# Tuning a helical minibinder against uridine kinase

The target is uridine kinase: MSGLSDNRRVLVESVAEEFLHNSRRGRRLVAVEGASDAPAARFADDLATILGERGQHAVRVSLGDVDEATLRRDTIEPFRAGTLPGADEDAVLVVDGRRLLNDAVRGVWHFTVWTLAGDDLPHSGVNVDVDVTDEDSPKRYFYDLCKLPPSFGERRPAAS

The starting binder has 64 residues: SEEEEIYQAMKEAFEKFREKHPKLPLEAALKLHKRIFRRVLRQRGYDVDIEKLGRRLREDVLSE

Predicted structure:
């Protein structure tokens, strides 16, 4: 998807940075799902693109609605084994689809994103909920954190 | 105190959450909000008893 707006690029870069901060090496698996299929797929495309710009080897797969057994057999296991095309050491698999966030499979993902728009509900079990109501200016779906007290002393800025 | 400031932020965030999702039943809203707020607190490194804050929020909302 060409034509990332400045605001969308900033948001997607923020998400990519969060993922990379926690998962720097190895074959890493990222799931993107949403209340609607198309916004999730567009977000996954953009995330894979931004990861590539940041020096990652992103393997992009769009699945639609597949069951857990098919997901594991045809995508997860081959990626982990290095037999899925592009699954080099330190590759990042970026998948969009349905039924990726069920309890049976949630443990396979190193990072998970839920996209929502309008009055869609957020997903409490993901790393990031992204409000894509305005696709050109998406936002993290979270509460106004400026009112929280400063974290007591223990966090250091991550090197980026 | 830090806990009280976090609680007030949680309560204000819940009011905004309710405004955005008015069709969501109260108990479901409280449960979903608590889980998302816990995620936010963990990401920011806060060490608070989220179950205690959630119970307090429920009591406050039901007493209104």
């Amino acid at each position: 998807m060409s034509g990332l707006s400045d605001n969308r690029r900033v948001l997607v870069e923020s998400v990519a940075e969060e993922f990379l901060h926690n998962s720097r090496r190895g074959r890493r698996l990222v799931a993107v799902e949403g209340a609607s299929d198309a916004p999730a797929a567009r977000f996954a495309d953009d995330l894979a693109t931004i990861l590539g710009e940041r020096g990652q080897h992103a393997v992009r797969v769009s699945l639609g609605d597949v069951d857990e057994a098919t997901l594991r057999r045809d995508t997860i296991e081959p990626f982990r084994a290095g037999t899925l095309p592009g699954a080099d050491e330190d590759a990042v698999l970026v998948v969009d689809g349905r039924r990726l966030l069920n309890d049976a499979v949630r443990g396979v993902w190193h990072f998970t994103v839920w996209t929502l728009a309008g009055d869609d509900l957020p997903h409490s079990g993901v790393n990031v909920d992204v409000d894509v109501t305005d696709e050109d200016s998406p936002k993290r779906y979270f509460y106004d954190l400026c009112k929280l007290p400063p974290s007591f002393g223990e966090r250091r800025p991550a090197a980026s | 105190s830090e806990e009280e400031e976090i609680y007030q932020a949680m309560k204000e965030a819940f009011e905004k959450f309710r405004e955005k999702h008015p069709k969501l039943p109260l108990e479901a809203a409280l449960k979903l909000h608590k889980r998302i707020f816990r995620r936010v607190l963990r990401q920011r490194g806060y060490d608070v008893d989220i179950e205690k804050l959630g119970r307090r929020l429920r009591e406050d909302v039901l007493s209104e």

The site consists mostly of target loops, around Leu121 to Asn127 and Lys147 to Ser151, along with Tyr141, the helical residue Tyr143 and the strand residues Asp129 and Asp131. The binder meets it with two helices and their adjoining loops. All structures and effects described here are computed predictions, plausible but untested by experiment.

Each mutant is made from, and compared with, the best design so far, called the template.

## 1. E64R

Glu64, the binder's last residue, has no lasting contact with the target. With arginine there, computed binding is essentially unchanged, and the template stays. Arg64 finds no partner either, so this charge is probably too remote to matter.

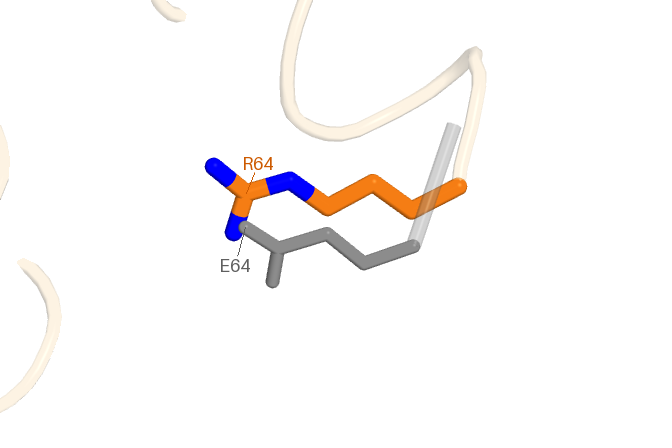
E64R, with the old side chain gray and the new one orange; target residues, blue in close-ups, are too distant to appear here. Dashes in these pictures mark polar contacts in a single prediction; the discussion ignores those that don't recur across predictions.

## 2. R39T

Arg39, on the binder's second helix, forms a salt bridge with target Asp129, hydrogen-bonds to the backbone of His123 and Val126, and rests against Asn127. Threonine is predicted to weaken binding. The mutant cannot be placed reliably on the target, plausibly because a short, neutral side chain cannot reach arginine's partners.

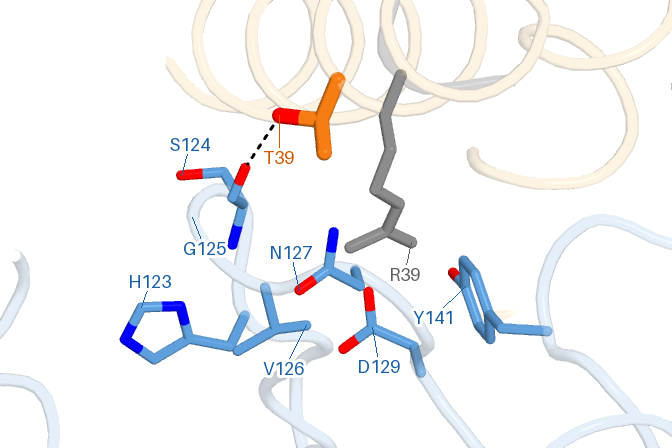
R39T beside target His123, Val126, Asn127 and Asp129.

## 3. K20H+R39M+G45S

Lys20, on the binder's first helix, pairs with target Asp131 and touches Tyr141. Binder Arg39 holds Asp129 and the nearby backbone, while Gly45, in a binder loop, grazes Ser151 and Arg155. The combination is inferior by the score and has no well-defined binding mode. Losing the salt bridges is a likely cause, though no single mutation can be blamed.

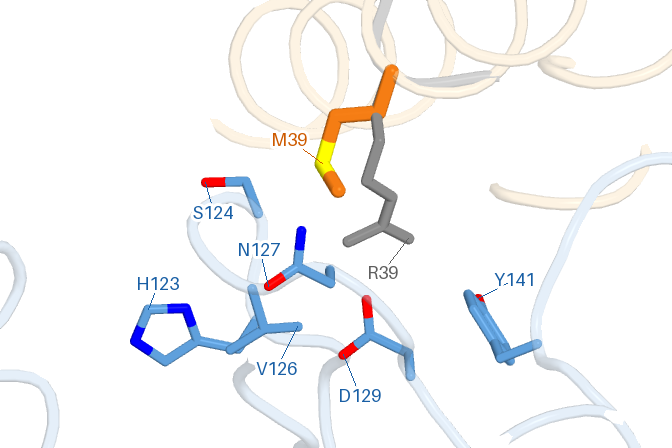
R39M overlaid on the template's pose, near target His123, Val126 and Asp129.

## 4. R44H

Arg44, at the end of the binder's second helix, lies against target Leu145. With histidine the modelled interface improves, and this mutant becomes the template. His44 only brushes target Phe152 and Gly153, while binder Glu12 and Tyr46 stop packing against Lys147 and Leu148, respectively. These contacts do not explain the gain.

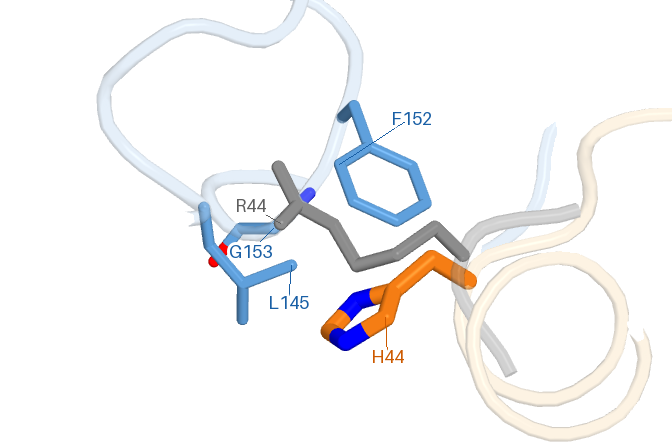
R44H with target Leu145, Phe152 and Gly153.

## 5. H21Y

His21, in the loop between the binder's helices, touches target Leu121. Computed binding goes down with tyrosine. Yet Tyr21 hydrogen-bonds to the backbone of target Asp120 and packs against Leu121, Pro122 and Tyr141. Fitting in the larger ring may cost more than these contacts return.

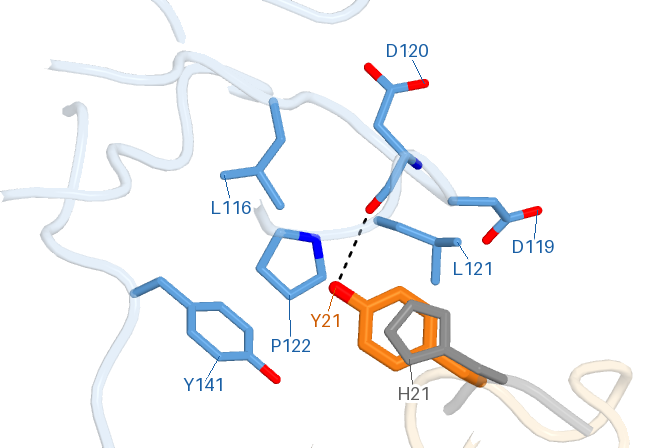
H21Y among target Asp120, Leu121, Pro122 and Tyr141.

## 6. H21Y+L32R+V40F

Binder His21 touches target Leu121. On the second helix, Leu32 covers target Pro122 and Ser124, and Val40 has no persistent partner in this template. The modelled interface deteriorates sharply, leaving no dependable placement. H21Y alone costs less, which suggests that the added charge at 32, the added bulk at 40, or both compound the damage.

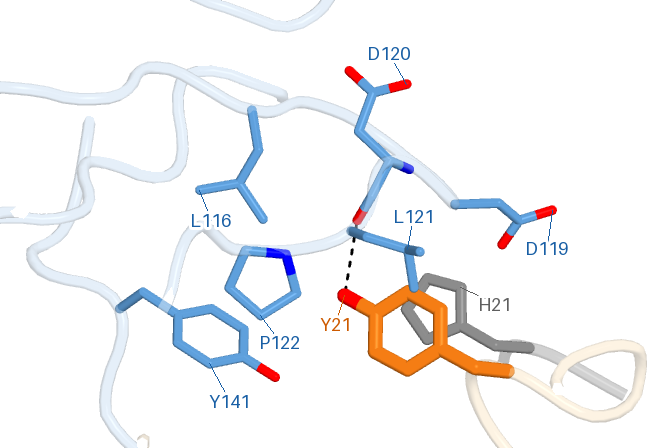
The H21Y mutation of this mutant, near target Leu121, Pro122 and Tyr141.

## 7. E12Y

Glu12, on the binder's first helix, makes a salt bridge with target Lys147. Tyrosine is expected to hurt. It lies against the same lysine, but that packing apparently cannot replace the attraction between opposite charges.

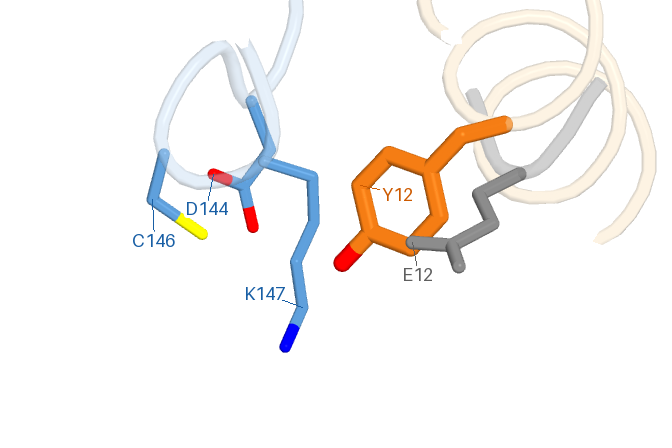
E12Y with target Asp144, Cys146 and Lys147.

## 8. H44N

Binder His44 makes only glancing contact with target Phe152 and Gly153. The asparagine mutant is inferior by the score. Asn44 packs against target Leu148, while binder Leu32 loses Ser124. Histidine's ring may fit here better than either asparagine or arginine, but the contacts give no clear reason.

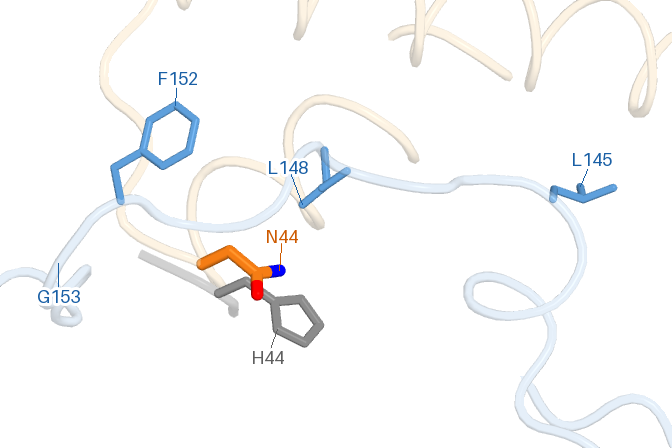
H44N near target Leu148, Phe152 and Gly153.

## 9. H21W

Binder His21, resting on target Leu121, now becomes tryptophan. Computed binding goes down steeply, and no convincing complex emerges. The penalty grows from tyrosine to tryptophan, suggesting limited room at this position.

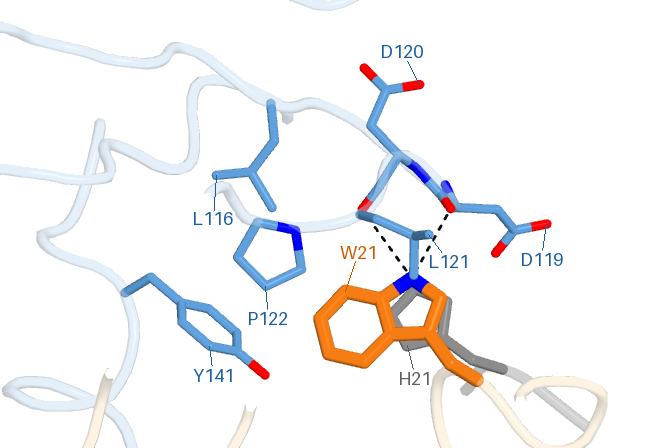
H21W beside target Asp120, Leu121, Pro122 and Tyr141.

## 10. R39E

Binder Arg39 pairs with target Asp129 and bonds to the backbone of His123 and Val126. Reversing its charge is predicted to weaken binding. The binder's position becomes uncertain. Glutamate could repel Asp129, but neutral threonine also fares poorly, so the shared cause is probably the loss of arginine's interactions.

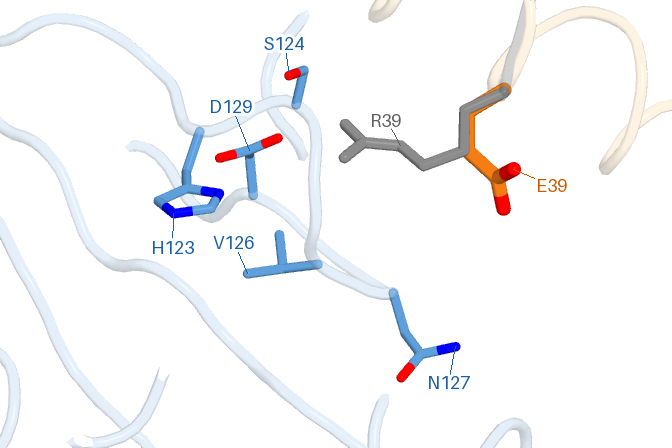
R39E overlaid on the template's pose, with target His123, Val126 and Asp129.

## 11. K20R+R35G+I36L

Binder Lys20 pairs with target Asp131. On the second helix, Arg35 touches target Ser124, and Ile36 touches Pro122 and Ser124. Together the mutations are expected to help, and all three enter the template.

The binder shifts on the target. Arg20 keeps the salt bridge, adds a hydrogen bond to the backbone of Gly118 and leans on Tyr141. Leu36 retains isoleucine's partners and also reaches Tyr143, whereas Gly35 scarcely meets Ser124. Arginine's broader hydrogen-bonding group and leucine's different branching could both contribute, but their effects are not separated.

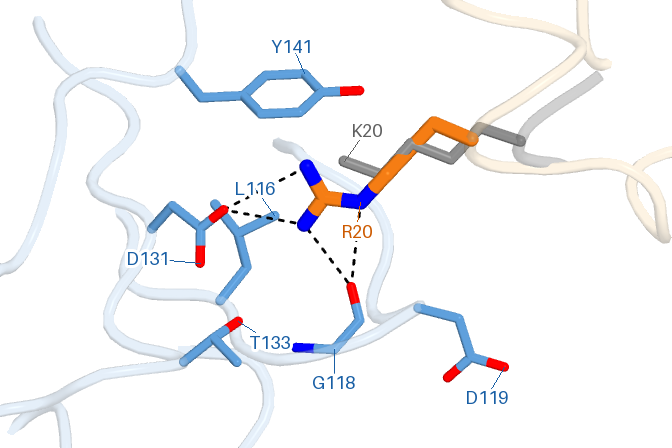
K20R with target Gly118, Asp131 and Tyr141.

## 12. K16M

Lys16, on the binder's first helix, just skims target Asp144. Methionine is predicted to strengthen binding and is carried into the template. Met16 settles against target Phe142, and a flexible nonpolar chain probably suits that ring better than lysine does. Elsewhere, binder His33 gains a hydrogen bond to Tyr143 and Arg39 a salt bridge to Asp144, while Val40 trades target Leu145 for Leu148.

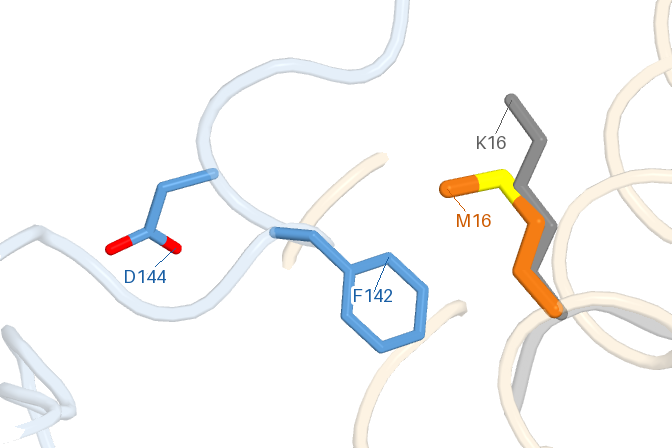
K16M next to target Phe142 and Asp144.

## 13. R20L+L36A+V40I

Binder Arg20 engages target Gly118 and Asp131. Leu36 covers target Pro122, Ser124 and Tyr143, and Val40 meets target Tyr143, Cys146 and Leu148. This mutant is far inferior by the score, with no trustworthy docked arrangement. It removes a salt bridge, shrinks one packing residue and enlarges another, and any of these could be responsible.

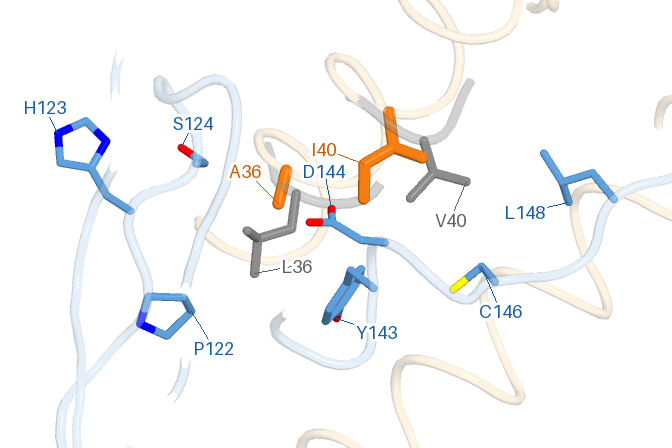
V40I and L36A overlaid on the template's pose, near target Pro122, Ser124, Tyr143 and Leu148.

## 14. F37K

Phe37, on the binder's second helix, packs against target Tyr143. With lysine the modelled interface deteriorates badly. Lys37 still touches Tyr143, but binder Phe17 no longer does. A charge probably disrupts the nonpolar cluster around that tyrosine.

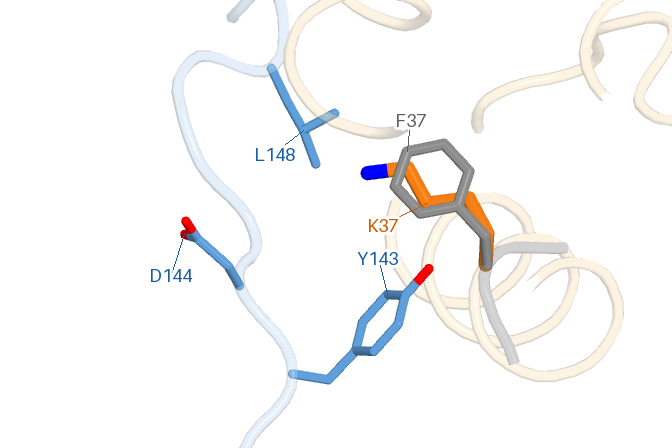
F37K with target Tyr143, Asp144 and Leu148.

## 15. E5D+F14L+F17R

On the binder's first helix, Glu5 touches target Pro149, Phe14 grazes Tyr143, and Phe17 lies against Pro122 and Tyr143. The set is expected to hurt greatly.

Asp5 keeps Pro149, Leu14 has no stable contact, and Arg17 turns to target Leu121 and hydrogen-bonds to Tyr141. The binder shifts, its Met16 leaving Phe142 and its Arg20 exchanging Asp131 for Asp119. Lost aromatic packing is a plausible cause, although no mutation is isolated.

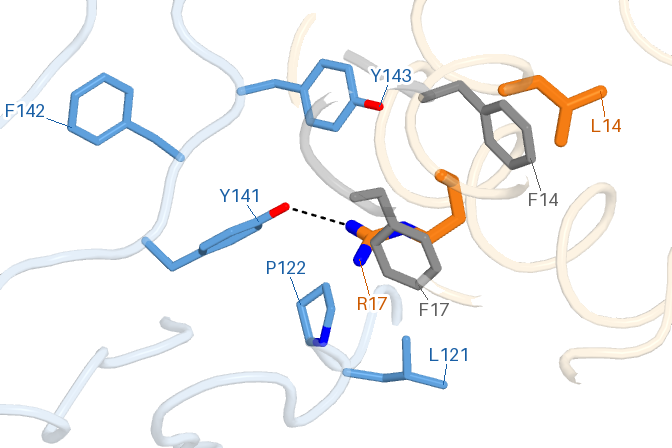
F17R and F14L near target Leu121, Pro122, Tyr141 and Tyr143.

## 16. V40Y

Binder Val40 sits against target Tyr143, Cys146 and Leu148. Computed binding goes down with tyrosine. Tyr40 keeps Tyr143 and Leu148 but not Cys146, while binder Phe17 loses Tyr143 and Arg39 loses Asp144. The large ring seems to crowd the surrounding interface.

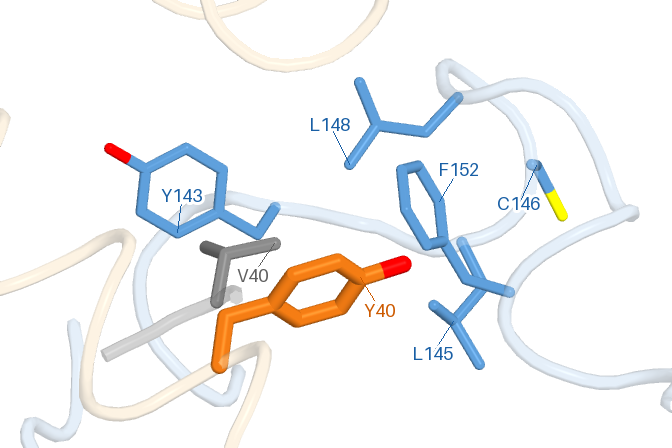
V40Y among target Tyr143, Cys146 and Leu148.

## 17. E5D+F17I+R20L

Binder Glu5 touches target Pro149, Phe17 contacts Pro122 and Tyr143, and Arg20 bonds to Gly118 and Asp131. These mutations are predicted to weaken binding severely. Asp5 stays on Pro149, Ile17 meets target Phe142 and Tyr143, and Leu20 also lies on Phe142. The new packing apparently cannot make up for the lost polar bonds and Pro122 contact, though each mutation's share is unknown.

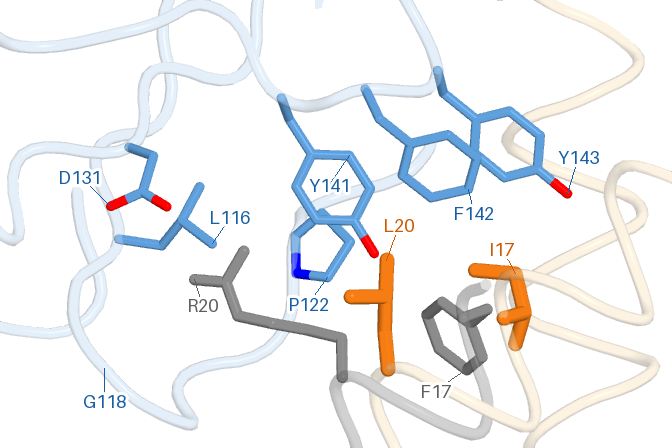
R20L and F17I with target Gly118, Pro122, Asp131, Phe142 and Tyr143.

## 18. H44R

In the current template, binder His44 packs against target Leu148, and its backbone hydrogen-bonds to Ser151. Restoring arginine makes the design much inferior by the score. Arg44 keeps Leu148 but lacks the Ser151 bond, and binder Met16, Phe17 and Arg39 lose Phe142, Tyr143 and Asp144, respectively. The longer, charged side chain may change how the whole binder sits.

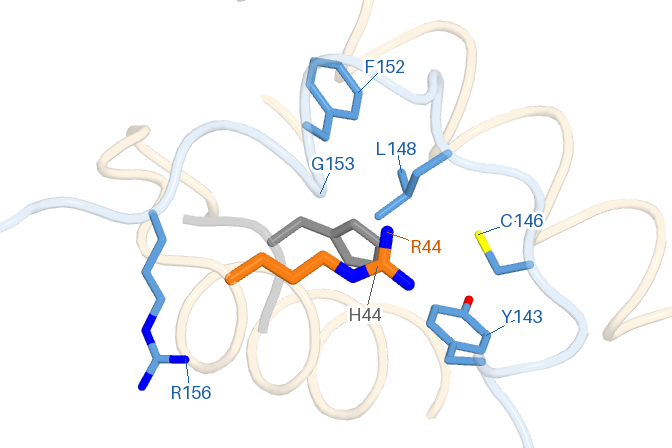
H44R near target Leu148, Phe152, Gly153 and Arg156.

## The resulting design

The best design is mutant 12, which carries K16M+K20R+R35G+I36L+R44H. It is far superior to the start by the score, and its interface is predicted with confidence.

Its sequence is: SEEEEIYQAMKEAFEMFRERHPKLPLEAALKLHKGLFRRVLRQHGYDVDIEKLGRRLREDVLSE

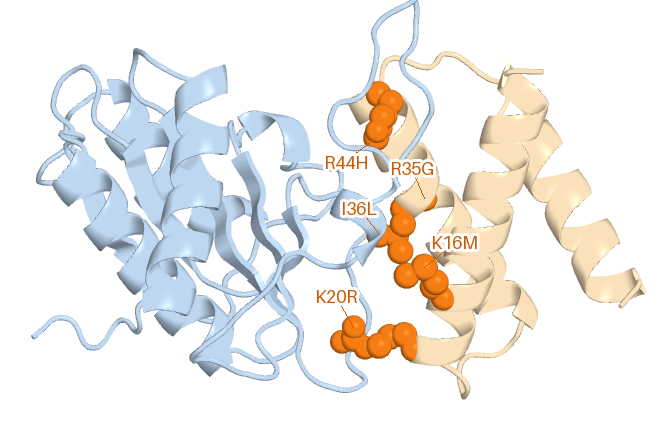
The final complex, with the target pale blue, the binder pale orange and the side chains that differ from the start as orange spheres.

## What this target wants from a binder

The predictions favor a mostly nonpolar cluster around target Tyr143 and Pro122, built from binder Ala13, Phe17, Leu32, Leu36, Phe37 and Val40, with His33 supplying a hydrogen bond. They support aromatic rings at 17 and 37, a compact side chain at 40, and methionine at 16 to reach target Phe142.

Around this cluster, they favor long, positive side chains that join target aspartates to nearby backbone: Arg39 for Asp129 and Asp144, and Arg20 for Asp131. Histidine is the best residue tried at binder positions 21 and 44, and glutamate is preferred to tyrosine at 12. Binder Tyr46, never varied, covers target Leu148, Pro149 and Ser151. The evidence for positions 17, 20, 32 and 36 comes only from combined mutations and is less certain.

The predictions argue against placing charge in the nonpolar cluster, putting large rings at 21 or 40, replacing Arg39, and using arginine at 44. They also caution against choosing a side chain merely because it touches more of the target, since Tyr21 does so and still lowers computed binding.